Mutating a minibinder against a bacterial transcriptional regulator

The target is a bacterial transcriptional regulator, or possibly one domain of it: MKTYIINSNCIYNEGKYELRTVSNSQVIKMTAMRAKCLSFIIENAHLEIIERQKITTALWGSRSHYVNDANLTQILYLIRRDLKALGINDLFITIPRQGLKVNSDITIIATDSETKGRKKQIVRQTIAALTTVFSVTLGSLMYLHIH

The starting minibinder is: SDGVIAIFKAQVRTLKYPKRKLQKMVKEIRIELKEFERIGDKEKAKENREDIAENETLIRIAEIMIAALEARIAALEAQQ

Modelled complex:
Amino acid sequence: MKTYIINSNCIYNEGKYELRTVSNSQVIKMTAMRAKCLSFIIENAHLEIIERQKITTALWGSRSHYVNDANLTQILYLIRRDLKALGINDLFITIPRQGLKVNSDITIIATDSETKGRKKQIVRQTIAALTTVFSVTLGSLMYLHIH
Amino acid sequence: SDGVIAIFKAQVRTLKYPKRKLQKMVKEIRIELKEFERIGDKEKAKENREDIAENETLIRIAEIMIAALEARIAALEAQQ
Repeated sequence: MKTYIINSNCIYNEGKYELRTVSNSQVIKMTAMRAKCLSFIIENAHLEIIERQKITTALWGSRSHYVNDANLTQILYLIRRDLKALGINDLFITIPRQGLKVNSDITIIATDSETKGRKKQIVRQTIAALTTVFSVTLGSLMYLHIH
Repeated sequence: SDGVIAIFKAQVRTLKYPKRKLQKMVKEIRIELKEFERIGDKEKAKENREDIAENETLIRIAEIMIAALEARIAALEAQQ
């Protein structure tokens, strides 16, 4: 699972289905389907146009059809709403009769290590605290025992 | 002794901060687990369940040590 930093100020955590500001002041949780859609768009941002049919196929399989196209329209609206709330305007735009185009002015950086590194650091800090406290407490109890 | 009481109080603080951060992290992992179960990703769900179990063990150990330290502090303060 990947973490994406969008335009230096928004963090998309694919594994948590979560958008948040870098400051951590706002957090938006998405459904798995909306997160899958956003991931697909980001992974295909290098394309000049992302065809809607390719997105519906990625979300619902080879049985994509016009009902799924209406569902996609709603999903895209919700993604735009959520990104706008976090200060990201126009990550992608609709090109009539063609599909979606990802805005080349918006920087997207994939980083798998940020979330995993933070979790490891918290675990290491906790283990270090337990070890330190155990050692100091034993020493203090030995002092009290002697006196 | 006031010195030992101060040491034990410092040790309680040393444990509480990382414990709270770990508790927050476990809540985040549980949210991820629910989504992996919804979409049927059994391998990621298993990884998250294992992470939760390991981290909850660390939290439990920290809680036990904090409770023991607080009880010892109270006993020493009562002797004054």

Every structure and outcome here is a computed view of the interface, and none is a laboratory measurement.

The first design makes the mutation Q11V in the binder's first helix, where the glutamine rests against target V133 and V136. Swapping in valine is predicted to leave a weaker binder. The variant cannot be placed on the target with confidence, so there are no contacts to explain the decline. The starting sequence remains the parent, the best design so far and the one to be mutated next.

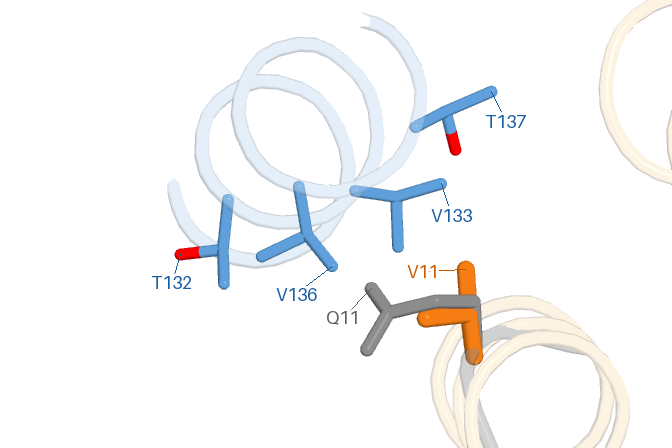
Q11V laid onto the starting pose, with the old side chain in gray, the new one in orange and target T132, V133, V136 and T137 in blue. In every panel, a dashed line is a polar contact in that particular model; only those that persist from model to model count as bonds in the text.

M25N changes a methionine further along the first helix that lies against target K119 and I122. In silico, affinity improves greatly over the parent. The asparagine stays against K119 and hydrogen bonds to its backbone. Nearby, binder L22 gains target V123, and binder E28 moves its salt bridge from target R118 to K119. The shorter, polar side chain probably lets this whole stretch settle more favorably. M25N is carried forward.

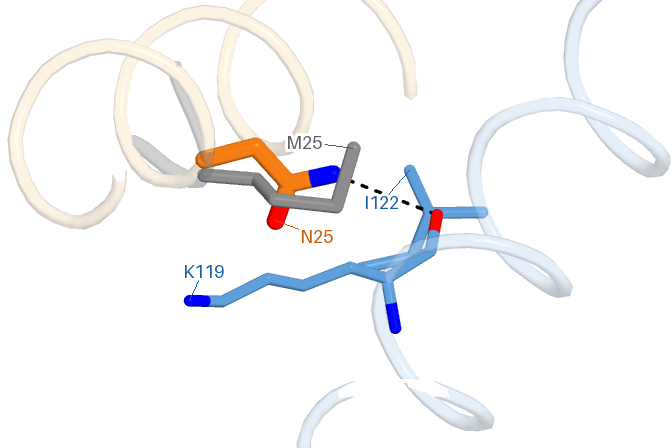
M25N beside target K119 and I122, with the earlier binder laid onto the new pose.

I7L+E35K alters two first-helix positions. I7 only grazes target V136 and S140, while E35 leans on target I109. The predicted call is that binding is flat. L7 packs against V136, K35 finds no lasting partner, and the salt bridge from binder E32 to target K119 disappears, as does the contact of binder L76 with target L144. These changes may be minor or may cancel, and neither mutation is kept.

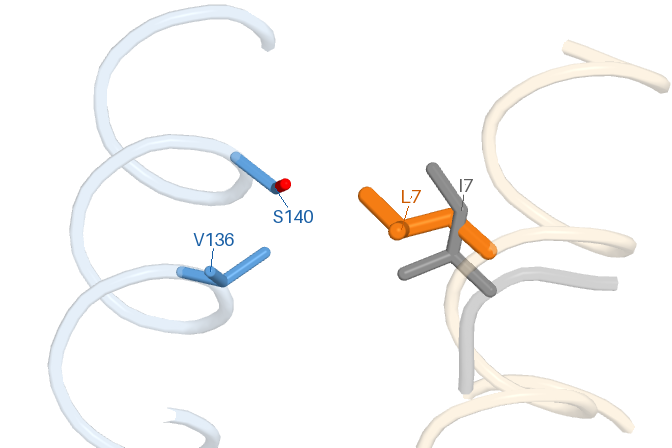
I7L beside target V136 and S140.

E54L, in the second helix, replaces a glutamate that touches target V123. Introduce leucine and what you get is no shift in predicted binding. L54 touches the same valine, which suggests that the carbon stem of glutamate already supplies the packing this spot can use.

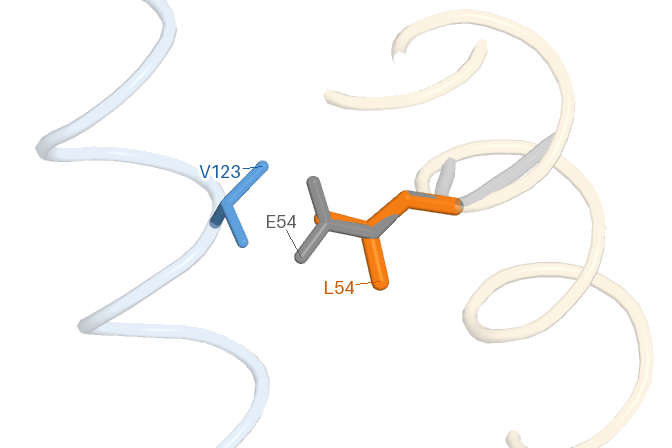
E54L beside target V123, with the earlier binder laid onto the new pose.

K21R lengthens a positively charged first-helix residue that lies on target I122. Swapping in arginine is expected to leave an equally good binder. R21 keeps I122 and adds a hydrogen bond to target Q125. Such a bond may earn little because both partners could otherwise bond with water. The parent keeps K21.

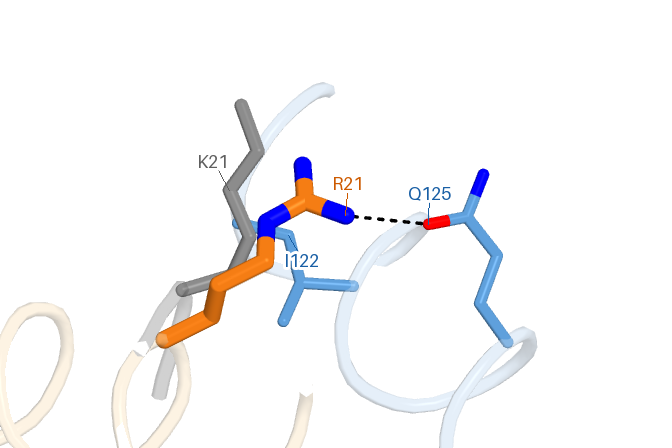
K21R beside target I122 and Q125.

Q11N+E35V changes two widely spaced positions on the first helix. In the parent, Q11 contacts target V133 and V136, and E35 contacts target I109. In silico, this variant's affinity rises far above the parent's. N11 retains V133 and hydrogen bonds to target T137, while V35 nestles among target I5, S8, I11 and V22. Binder L15 also gains target A129, and binder E28 and I31 reach I109, though binder I39 leaves S8. Valine plausibly suits that largely nonpolar patch of strands and loops better than a charged glutamate, but this design alone cannot divide the credit. Both mutations pass into the parent.

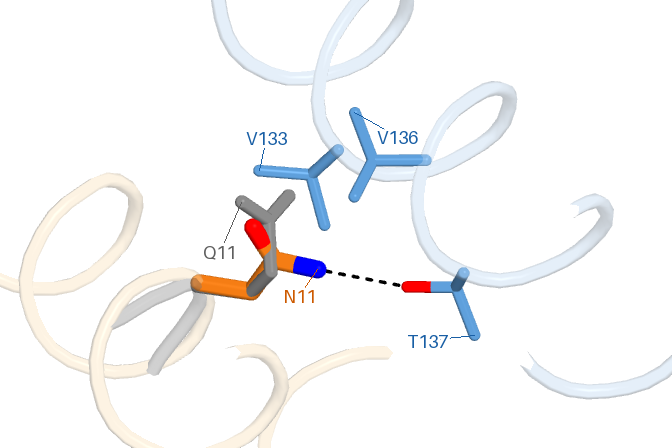
Q11N beside target V133, V136 and T137, with the earlier binder laid onto the new pose.

N11I replaces the new asparagine, which touches target V133 and bonds to target T137. Here the computed call is unchanged binding. Isoleucine gives up the hydrogen bond and lies against target V133 and V136, while binder T14 and L15 lose some packing. The bond therefore looks dispensable, hinting that E35V supplies much of the preceding gain. Since isoleucine is tolerated, nonpolar character alone cannot explain the decline with valine in the starting design. N11 stays.

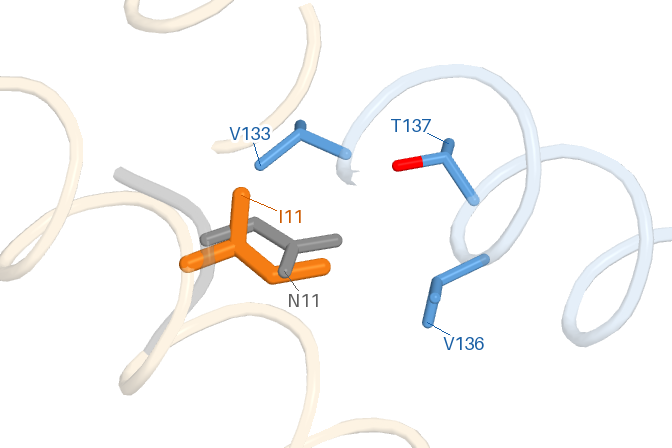
N11I beside target V133, V136 and T137.

V35K+I39A changes the valine that sits among target I5, S8, I11 and V22, together with the isoleucine one turn later, which also touches V22. Introduce the pair and you get a decline in predicted binding. Neither new residue holds a contact, binder E28 and I31 come away from target I109, and binder E32 leaves target I5. Losing nonpolar cover on this patch is the likely cause, although the share of each mutation is unknown. Both are dropped.

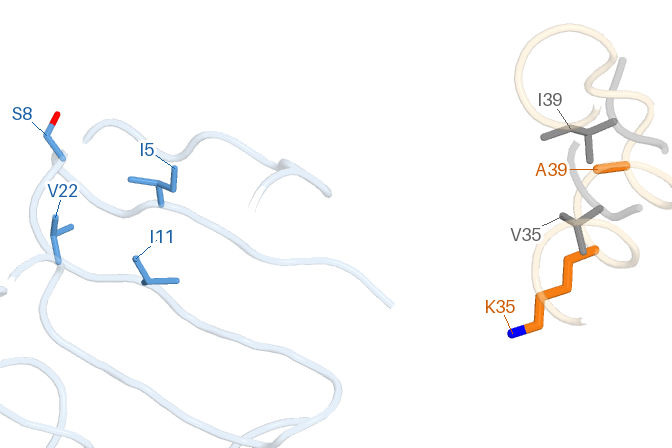
V35K+I39A with target I5, S8, I11 and V22.

F8Y adds a hydroxyl to a first-helix ring that rests on target T137, S140 and L141. Swapping in tyrosine is predicted to leave the binder about as strong as before. Y8 keeps T137 and S140 and hydrogen bonds to the serine, but no longer meets L141. Binder L69 and L76 also lose target T137 and L144, respectively. The polar gain may simply offset the lost packing, and F8 is retained.

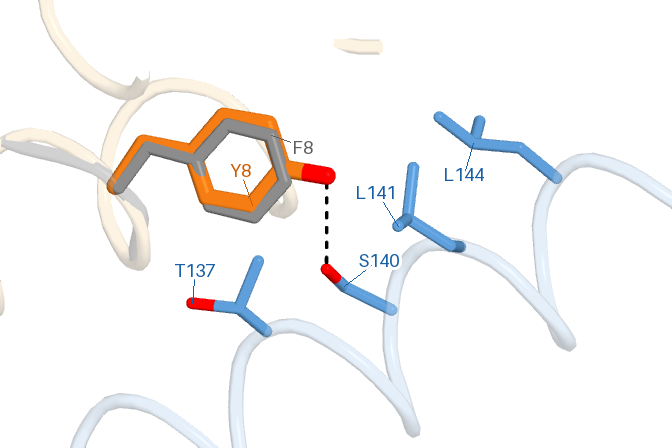
F8Y with target T137, S140, L141 and L144.

I39M puts a longer, more flexible side chain where the binder's isoleucine touches target V22. In silico, affinity is on par with the parent. M39 reaches both target I11 and V22, and binder R38 bonds to the backbone of target S8, but binder V35 loses I11. Methionine seems to take over a neighbor's contact more than it enlarges the interface, and it is not kept.

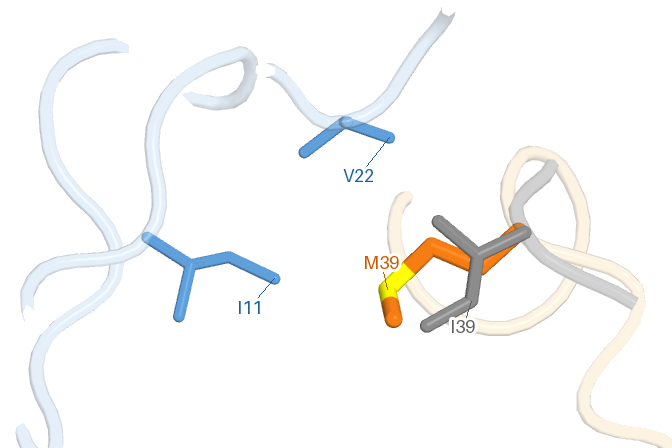
I39M beside target I11 and V22.

L58W enlarges a second-helix leucine that contacts target V123, T126 and I127. The call from the prediction is that binding holds level. Tryptophan keeps I127 and reaches target L130 while giving up V123 and T126. The large ring apparently shifts the packing along the target helix without improving it, so L58 remains.

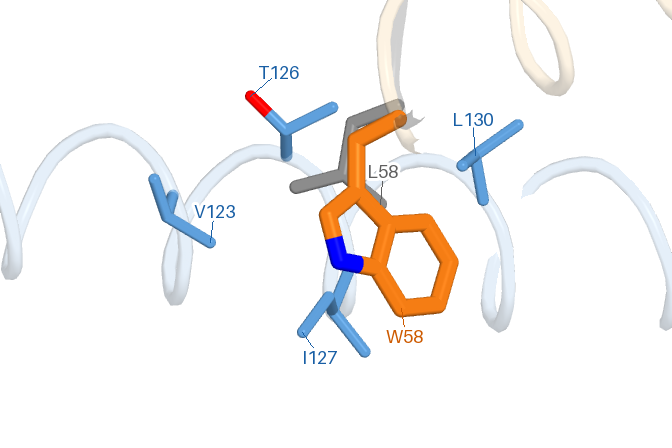
L58W with target V123, T126, I127 and L130.

L69H replaces a leucine later in the second helix that leans on target T137. Introduce histidine and the result is no shift in modelled binding. H69 still lies against the threonine and now hydrogen bonds to it. Threonine offers both a methyl and a hydroxyl, which may be why either partner serves. The parent is unchanged.

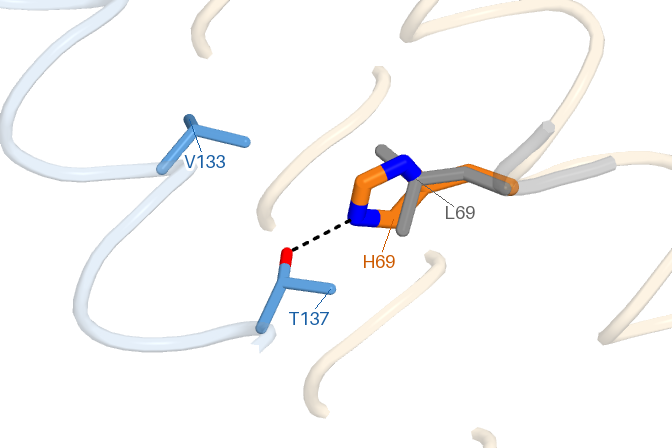
L69H with target V133 and T137.

R38E reverses the charge of a first-helix residue resting on V22, in a target loop. Swapping in glutamate is expected to give a binder of similar strength. E38 rests on the same valine, so the contact probably depends on the side chain's carbons and little on the charge at its tip. R38 stays.

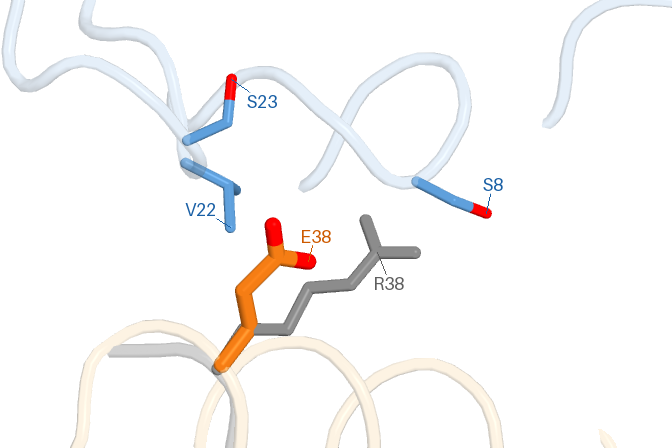
R38E with target S8, V22 and S23.

D2K+I31E combines a charge reversal near the binder's amino terminus, where D2 has no regular target partner, with a new charge at I31, which packs against target I109. In silico, affinity declines relative to the parent. K2 likewise makes no lasting contact. E31 trades I109 for a hydrogen bond to target S8, while binder I29 loses target K119 and binder V35 loses target I11. Placing a charge by the nonpolar patch is the likelier cause, though D2K cannot be excluded. Neither is kept.

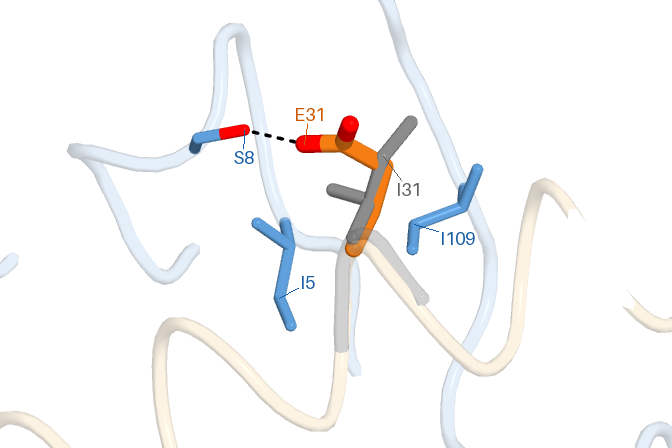
I31E with target I5, S8 and I109.

I29Y puts an aromatic ring on the first helix, where isoleucine lies against target K119. Here is the predicted call: binding is up. Tyrosine touches the same lysine, so the contacts alone do not explain the gain. One possibility is that a broad ring covers the long carbon chain of lysine better than a branched side chain can. I29Y joins the parent.

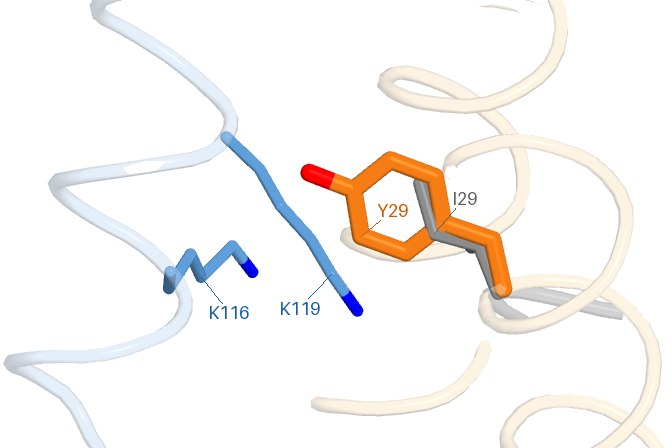
I29Y with target K116 and K119.

A62S adds a hydroxyl to a second-helix alanine that only brushes target L130. Introduce serine and predicted binding stays where it is. S62 makes only glancing contact with target T126 and L130, and binder T14 picks up target A129. Both small side chains seem too loosely engaged for the difference to matter, and alanine is retained.

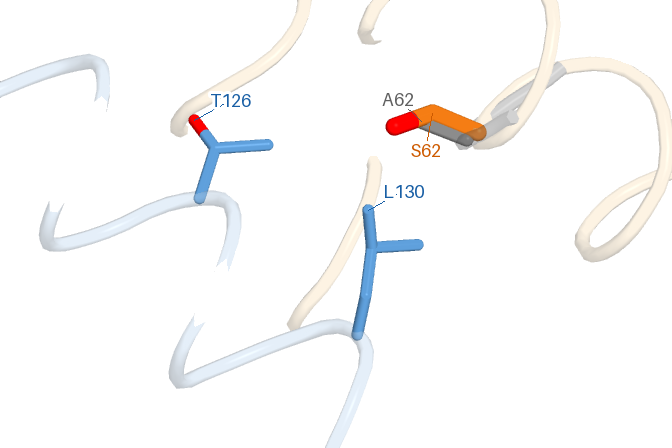
A62S with target T126 and L130.

I31R replaces the binder isoleucine that, in the current parent, rests on target S8 and I109. Swapping in arginine is predicted to leave a much weaker binder. R31 has no stable target contact. Binder E28 loses I109 and binder E32 loses target I5 and T111, although binder V35 gains I109. This mutation isolates position 31 and, taken with the earlier glutamate variant, suggests that a compact nonpolar residue helps seat this part of the helix where a charged one does not. I31 stays.

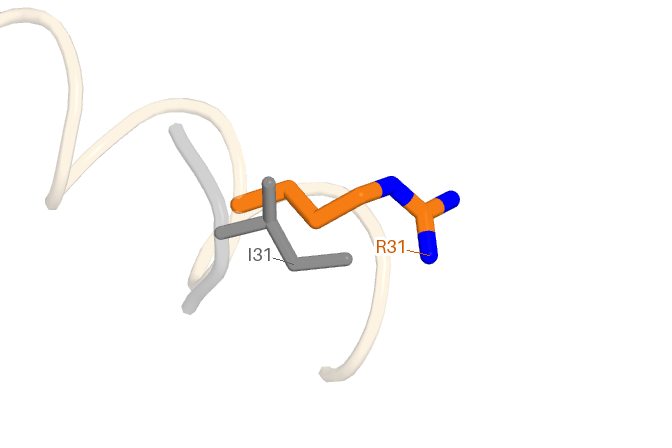
I31R with the earlier binder laid onto the new pose and no target residue near enough to draw.

Y29F removes the hydroxyl from the binder ring lying against target K119. In silico, affinity matches the parent's. F29 keeps that contact, which supports the ring as the useful part of tyrosine. Binder E54 gains a salt bridge to target K120, while binder E28 loses its packing on K119 and binder N25 loses its bond to the K119 backbone. The benefit of M25N may therefore rest on more than that bond. The parent keeps Y29.

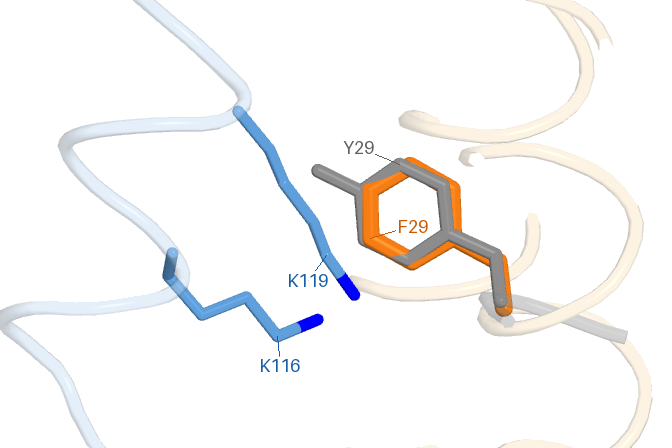
Y29F with target K116 and K119.

L76Y changes a leucine near the end of the second helix that touches target L144. The computed call is flat binding. Y76 makes no persistent contact, while binder V4 gains target S140. The leucine's contact seems peripheral or easily compensated, and the mutation is not carried forward.

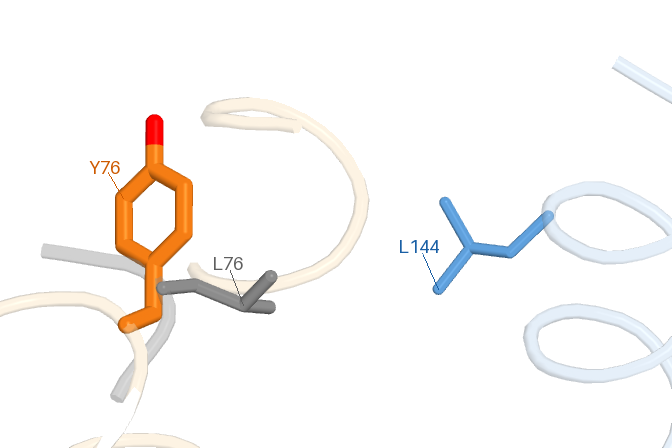
L76Y with target L144.

The best design overall is Q11N+M25N+I29Y+E35V, which has a confidently modelled interface and is predicted to bind far better than the start: SDGVIAIFKANVRTLKYPKRKLQKNVKEYRIELKVFERIGDKEKAKENREDIAENETLIRIAEIMIAALEARIAALEAQQ

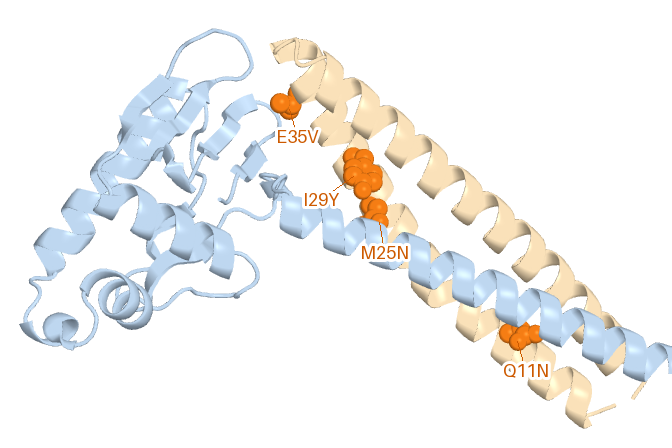
The final complex, with the target in pale blue, the binder in pale orange and the side chains that differ from the start as orange spheres.

The predictions favor a binder that covers two surfaces of this target. One is the helical stretch from target K116 to L144. Its largely nonpolar face is met by binder V4, F8, L15, P18, L22, L58, I61 and M65, though most of these are untested by mutation. Around target K119, the preference is for a short polar asparagine over methionine at binder position 25 and for an aromatic ring at 29, with binder E28 and E32 supplying salt bridges. Binder position 11 accepts asparagine or isoleucine once V35 is present, whereas valine fares worse than glutamine in the starting design.

The other surface is the patch formed by target I5, S8, I11, V22 and I109. Here the predictions favor compact nonpolar side chains at binder positions 31 and 35, backed by isoleucine or methionine at 39. They argue against either charge at 31, and against lysine at 35 combined with alanine at 39. Elsewhere, extra hydrogen bonds from binder positions 8, 21 and 69, or larger rings at 58 and 76, bring no predicted gain.